Researcher: The target is a chalcone isomerase domain-containing protein from Gammaproteobacteria: MDKKRFTRLAILLGLMSFGNVYAEDLSPPSINNQQAELPRCSKGELKAFRWIHVGYAELYLNNCKNPIDVFNDSPKQLRFIYERSIPAKAFREASEEYLKANLGDRYQAWRSAFDRFNRQYKDIDKGDFYDLIYDAENGLRLFLNNELLGALEDPEQGLAYFNIWFGKDPFSNALKEALLTPEM

The starting design is a 67-residue minibinder: DDMDNYDFQERQTIKKLGKEGKDFVKEVRRRLKNGEKVDEDKVLDAAVAVFDPDVDAKKYLNIFKDQ

Modelled complex:
């Protein structure tokens, strides 16, 4: 299996040799100034069946003392760092089930938009990371390794998407608790 | 049974697969509690299969019986 995974930024650097002093910062591409500069407020472990370490999630908010901001129109970012391979279909199907469970009638009303967005997930290899970056002007944007994959431009739909992690039926109760407990 | 104690992934396993799914979830929890080994890749495959409507997830639950 040859997954075409050339790192766009690594091409720019030319080499990982000692001759080049710095790797580029792999921070998410800025949508505007608010997204690129948010502090990391919390970190939690991603697990399958409460046991198998899959990776980490990191929450970025403008004000770490106000974790309820995950539900308002304040700028926010979730980063998911994977340490195991996961097929694209798993992200798509799981996201659909979580959205259905948490949003009820809103999921049905917005199903077409969520389906388009969820189809943008790709196969994940170890070391890959997603970012979900929200702001009120641009809605929710999905990045894989700093490459933009798709967006929910409607801010209401973008905010509702965070119910996967922070809603009444979250992906993981332990992860929700960890992310809503700021490190600071 | 106390469904309030199961997380979403476990509840989906039980919902999709009934008694076999519940037995699987209980066995995973038992092995975790007792520090018993399990094939981590197969547990992950089972977790992925639970959400895949095109896969017979039951075949992914046999990891404890035939090994």
């Amino acid at each position: 299996m040859d997954k075409k995974r050339f790192t766009r930024l690594a091409i720019l650097l030319g080499l990982m040799s000692f001759g080049n002093v710095y790797a580029e910062d792999l921070s998410p591409p800025s949508i505007n100034n608010q997204q690129a500069e948010l502090p990391r407020c919390s970190k939690g472990e991603l697990k399958a069946f409460r046991w198998i370490h899959v990776g980490y999630a990191e929450l970025y908010l403008n004000n770490c003392k106000n974790p309820i901001d995950v539900f308002n129109d304040s700028p926010k970012q979730l980063r998911f760092i994977y340490e195991r391979s996961i097929p694209a279909k798993a992200f798509r199907e799981a996201s659909e089930e979580y959205l259905k469970a948490n949003l009820g009638d809103r999921y049905q009303a917005w199903r077409s938009a969520f389906d388009r967005f969820n189809r943008q997930y790709k196969d994940i290899d170890k070391g890959d990371f997603y970012d979900l970056i929200y702001d009120a002007e641009n809605g929710l944007r999905l990045f894989l390794n700093n490459e933009l994959l798709g967006a929910l431009e409607d801010p209401e739909q973008g905010l509702a998407y965070f119910n996967i992690w922070f809603g009444k039926d979250p992906f993981s109760n332990a992860l929700k608790e960890a992310l809503l407990t700021p490190e600071m | 049974d106390d469904m309030d104690n199961y997380d979403f992934q476990e509840r989906q396993t039980i919902k999709k697969l009934g008694k076999e799914g519940k037995d699987f979830v209980k066995e995973v929890r038992r092995r975790l509690k007792n520090g018993e080994k399990v094939d981590e890749d197969k547990v992950l495959d089972a977790a992925v299969a639970v959400f895949d409507p095109d896969v017979d997830a039951k075949k992914y639950l046999n990891i404890f019986k035939d090994q």

How does it sit?

Modeller: Every structure here, like every gain, loss or tie, is a computational estimate rather than a measurement. The binder's second and third helices and the loop between them gather around a hydrophobic patch, target F49, W51 and I52. Binder F8 and F51 lie against the target helix bearing A94, E97 and Y98, while acidic binder residues pair with target R50, R84 and K89. This design is the baseline until a mutant improves on it.

Researcher: What does the swap L44->Y do to the binder?

Modeller: It is predicted to bind worse. Binder L44, on helix 3, rests against target R84. The tyrosine mutant cannot be placed reliably, so its contacts offer no explanation.

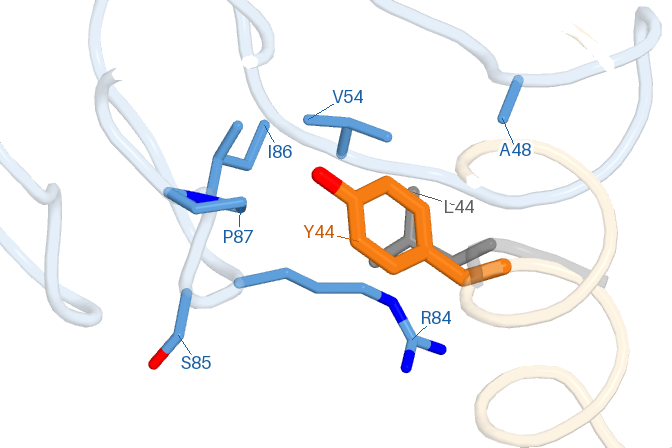
L44->Y overlaid on the earlier pose, with the old side chain gray, the new one orange, and target residues including V54, R84 and I86 blue. The close-ups each come from a single predicted structure, whose polar contacts are dashed; the text goes by what most predictions agree on, which may be fewer bonds.

Researcher: And V38->M?

Modeller: That mutant is far less likely to bind, by the model. The valine sits in a binder loop and touches target W51; with methionine, no dependable pose emerges. A longer, unbranched side chain may fit poorly there.

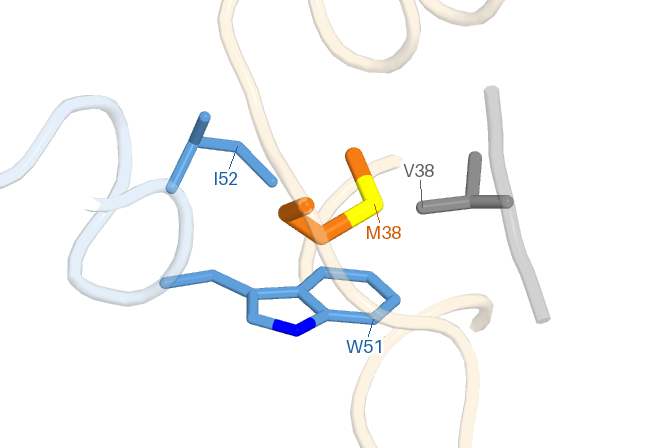
V38->M overlaid on the earlier pose, beside target W51 and I52.

Researcher: What about F51->L, on helix 3?

Modeller: Predicted binding is about the same, so the baseline stays. Leucine touches target A90 in place of A94 and E97, and binder E10 loses its salt bridge to target R50. The ring appears dispensable.

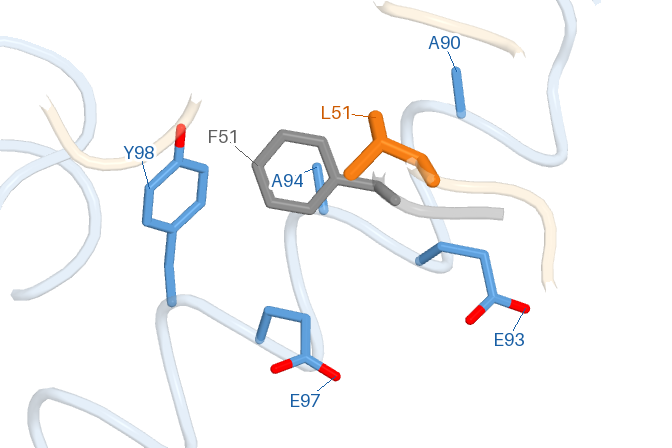
F51->L near target A90, A94 and E97.

Researcher: How does F8->L fare?

Modeller: It is predicted to bind worse. From helix 1, phenylalanine reaches target E97, Y98, A101 and D169, whereas leucine keeps only Y98 and A101. A broad, flat ring probably covers this surface better than a branched chain.

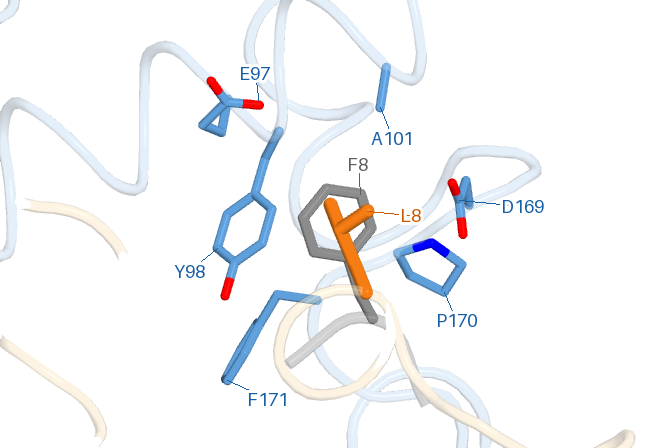
F8->L near target E97, Y98, A101 and D169.

Researcher: And F51->M?

Modeller: The model sees no real change. Methionine keeps the contacts with target A94 and E97, although binder V48 leaves target A90. Several hydrophobic shapes seem to serve here, and the baseline retains phenylalanine.

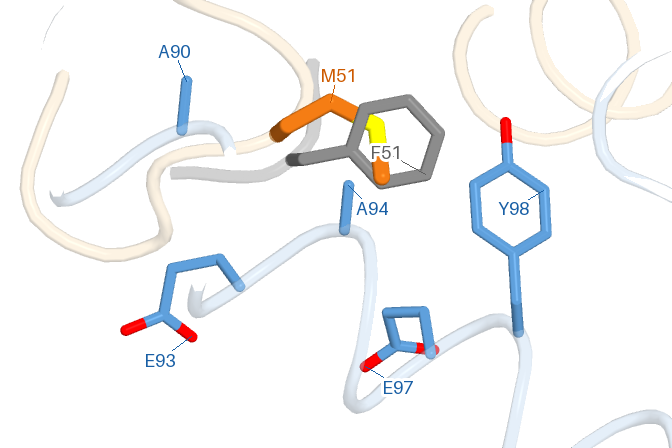
F51->M beside target A90, A94 and E97.

Researcher: What happens with F8->R?

Modeller: Binding is less likely, by the model. The ring that lay against target E97 and Y98 is gone, and there is no trustworthy pose to inspect. Nearby acidic target residues might seem to invite arginine, but charge apparently cannot replace the ring's packing.

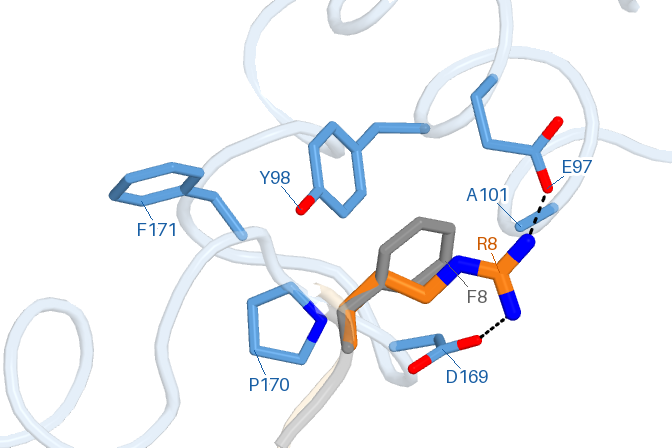
F8->R with target E97, Y98 and D169.

Researcher: What does E40->K do?

Modeller: This mutant is predicted to bind better and becomes the baseline. The glutamate, on helix 3, touches target I52 and forms a salt bridge with target R84. Lysine lies against both W51 and I52 of the target, despite bringing a like charge near R84. The pose also shifts: binder D7 gains packing on target F49 and hydrogen bonds to the backbone of target F49 and R50. Meanwhile, binder F8 leaves target A101 and D169, and binder Q9 loses its hydrogen bond to the F49 backbone. The benefit may come from this rearrangement as much as from lysine itself.

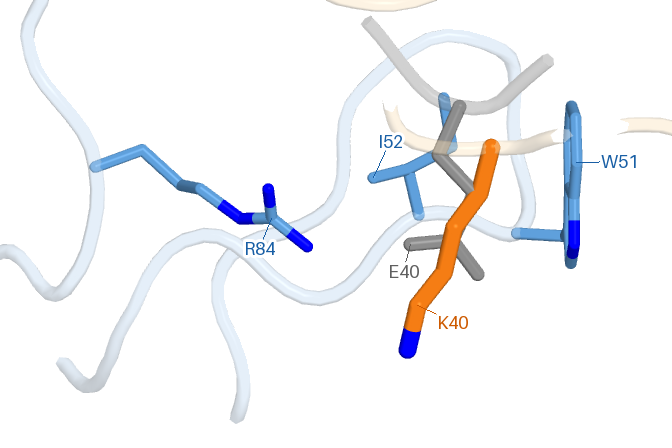
E40->K beside target W51, I52 and R84.

Researcher: How about F24->L?

Modeller: It is predicted to bind far worse. Binder F24, on helix 2, meets target F49, and the leucine mutant has no reliable placement. That suggests the contact between the two rings matters, though the phenylalanine may also support the binder's fold.

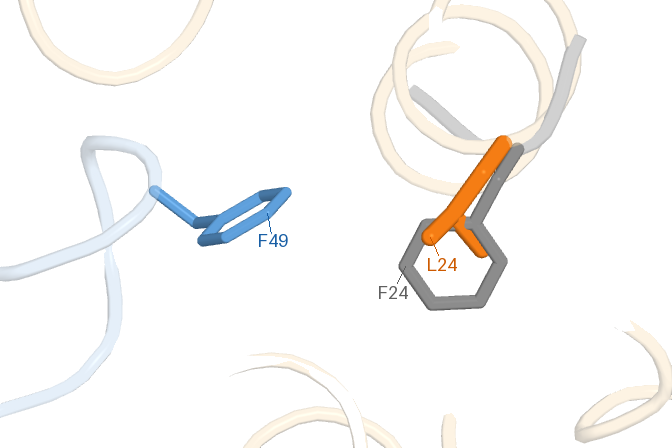
F24->L overlaid on the earlier pose, beside target F49.

Researcher: And L44->W?

Modeller: It is more likely to bind, by the model, and joins K40 in the baseline. In the current pose, leucine touches target I52, V54 and R84. Tryptophan keeps those, adds target A48 and I86, and hydrogen-bonds to the backbone of target S85, while binder D7 and E10 lose some packing. The indole plausibly fills the space while offering its NH to the backbone. Tyrosine's earlier result suggests that not every aromatic will do, although that swap belongs to a different baseline.

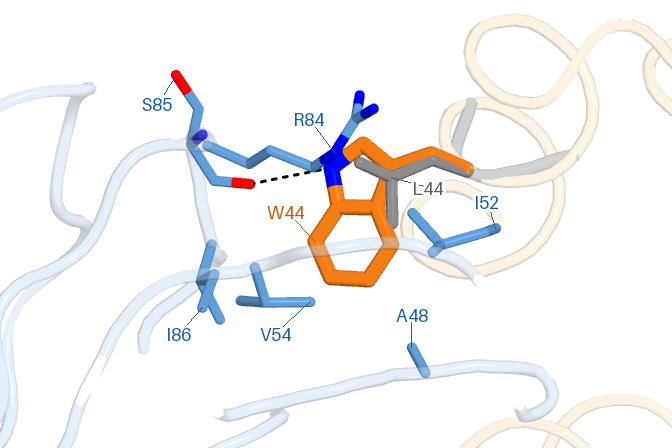
L44->W among target A48, I52, V54, R84, S85 and I86.

Researcher: What comes of V48->T?

Modeller: Predicted binding holds level, and valine stays. Both side chains rest on target P87 from helix 3. Threonine has nearly the same shape, and its hydroxyl brings no evident benefit.

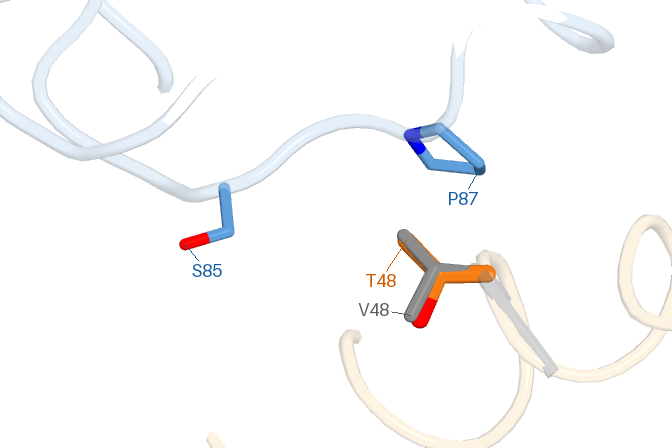
V48->T near target S85 and P87.

Researcher: What about F8->Y?

Modeller: It is about as likely to bind as the baseline, by the model. Phenylalanine now contacts target E93, A94, E97, Y98 and F171. Tyrosine keeps all but E93 and adds a hydrogen bond to the A94 backbone. Retaining a ring seems sufficient, and the swap is not kept.

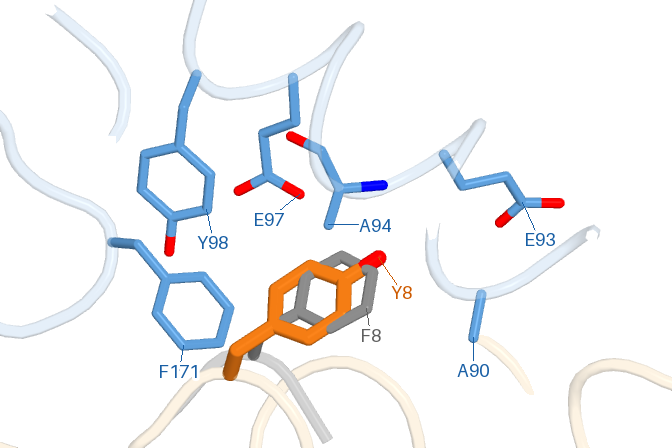
F8->Y among target A94, E97, Y98 and F171.

Researcher: And Q9->F?

Modeller: The mutant is predicted to bind better, so F9 enters the baseline. This helix 1 position touches target A48 and F49 both before and after. Since the partners are unchanged, the likely reason is that a nonpolar side chain suits them better than a polar amide.

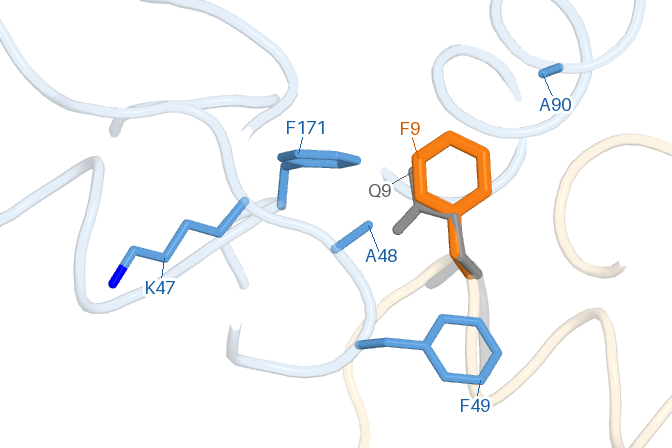
Q9->F beside target A48 and F49.

Researcher: How does K40->W fare?

Modeller: The prediction hardly moves, so lysine stays. Tryptophan contacts the same target W51 and I52, but binder V28, V38 and V43 lose touch with W51, and V28 meets target F49 instead. The bulkier ring seems merely to redistribute the packing.

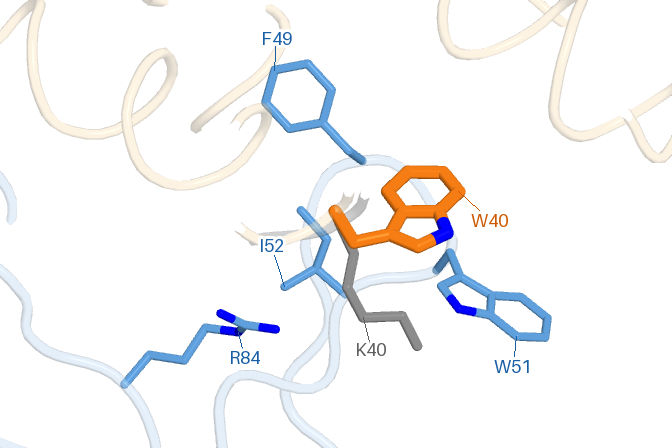
K40->W near target F49, W51 and I52.

Researcher: What does F8->H do?

Modeller: It is predicted to bind about equally well and is not adopted. Histidine keeps target A94, Y98 and F171, gives up E93 and E97, and hydrogen-bonds to Y98. Binder R11 loses its salt bridge to target E97, and binder F51 leaves target P87. Even a smaller, polar ring appears adequate.

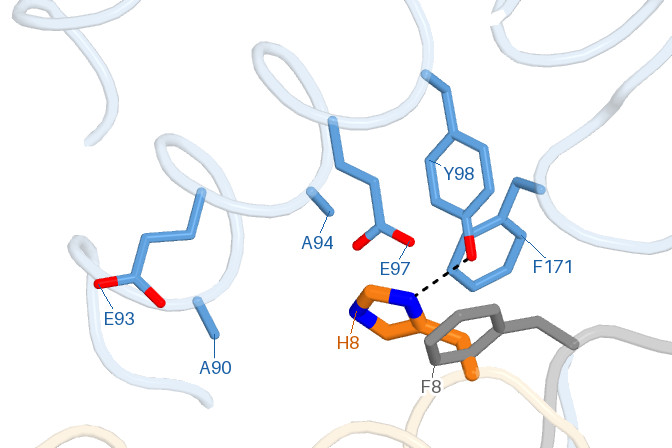
F8->H among target A94, Y98 and F171.

Researcher: And A49->K?

Modeller: Modelled binding is essentially unchanged, and alanine stays. Neither side chain at this helix 3 position makes lasting contact with the target, which probably explains the tie.

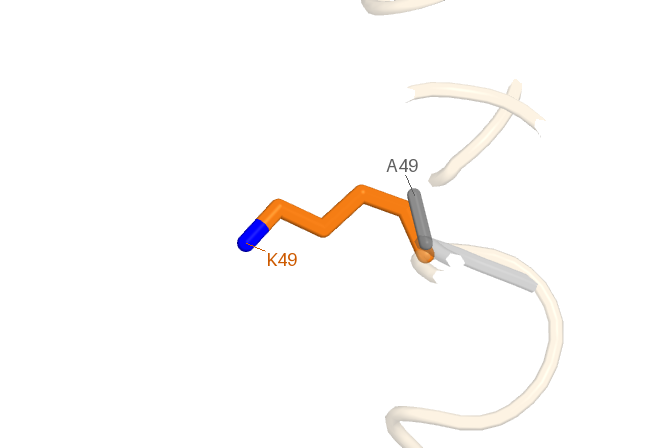
A49->K, with no target residue near enough to draw.

Researcher: What happens with the reversal, K40->E?

Modeller: It is predicted to bind about the same, so the baseline keeps lysine. Glutamate retains target W51 and I52, adds packing and a salt bridge with target R84, and hydrogen-bonds to the backbone of target H53. With binder W44 and F9 present, lysine's earlier advantage is no longer apparent, suggesting that it depends on the surrounding interface.

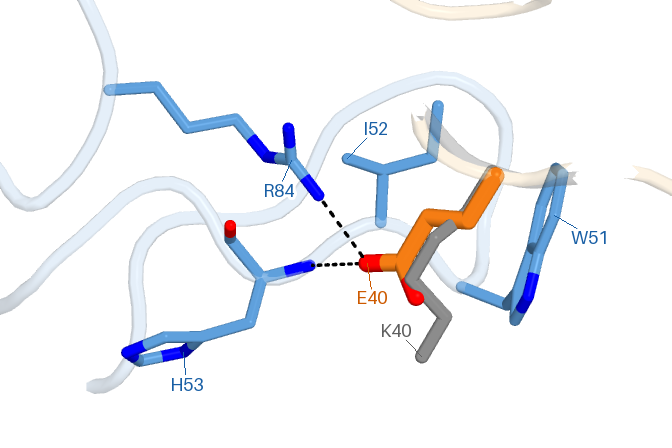
K40->E beside target W51, I52, H53 and R84.

Researcher: How about V38->N?

Modeller: By the model, it is far less likely to bind. Valine's contact with target W51 disappears, asparagine finds no consistent partner, and the binder sits differently. Together with the methionine result, this points to a need for a side chain that is both compact and nonpolar.

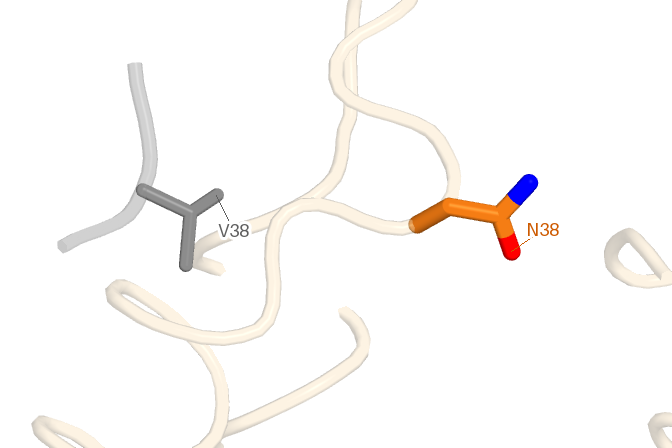
V38->N with the old binder overlaid on the new pose and no target residue near enough to draw.

Researcher: And F9->M?

Modeller: Predicted binding is comparable, and phenylalanine stays. Methionine still touches target A48 and F49, though binder Q12 loses a hydrogen bond to target E97. Hydrophobic character seems to count for more than aromaticity here.

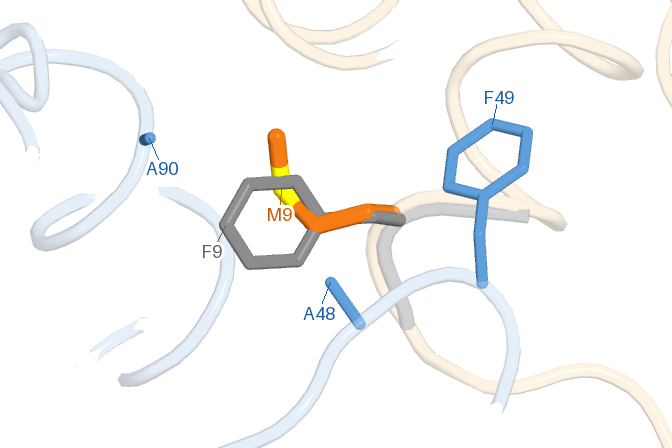
F9->M near target A48, F49 and A90.

Researcher: Which design comes out best overall?

Modeller: The one carrying Q9->F + E40->K + L44->W. It is predicted to bind far better than the start, with a confidently modelled interface. Its sequence is: DDMDNYDFFERQTIKKLGKEGKDFVKEVRRRLKNGEKVDKDKVWDAAVAVFDPDVDAKKYLNIFKDQ

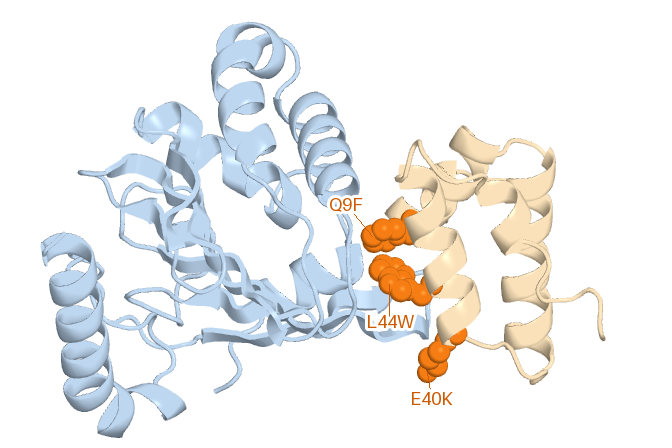
The final complex, with the target pale blue, the binder pale orange, and the side chains changed from the start as orange spheres.

Researcher: What does this target want from a binder?

Modeller: The predictions favor close hydrophobic packing around the target's A48, F49, W51 and I52. On the binder, that means phenylalanine at 24, compact valine at 38, a nonpolar residue such as phenylalanine or methionine at 9, and tryptophan at 44, which also reaches the backbone of target S85. Against target Y98, binder position 8 does best with a ring, whether phenylalanine, tyrosine or histidine.

Binder positions 48, 49 and 51 tolerate the swaps tried, and the preference at 40 depends on context. The predictions argue against leucine or arginine at 8, leucine at 24, methionine or asparagine at 38 and, at least in the starting design, tyrosine at 44. They also give little reason to expect that an extra hydrogen bond or salt bridge will help on its own.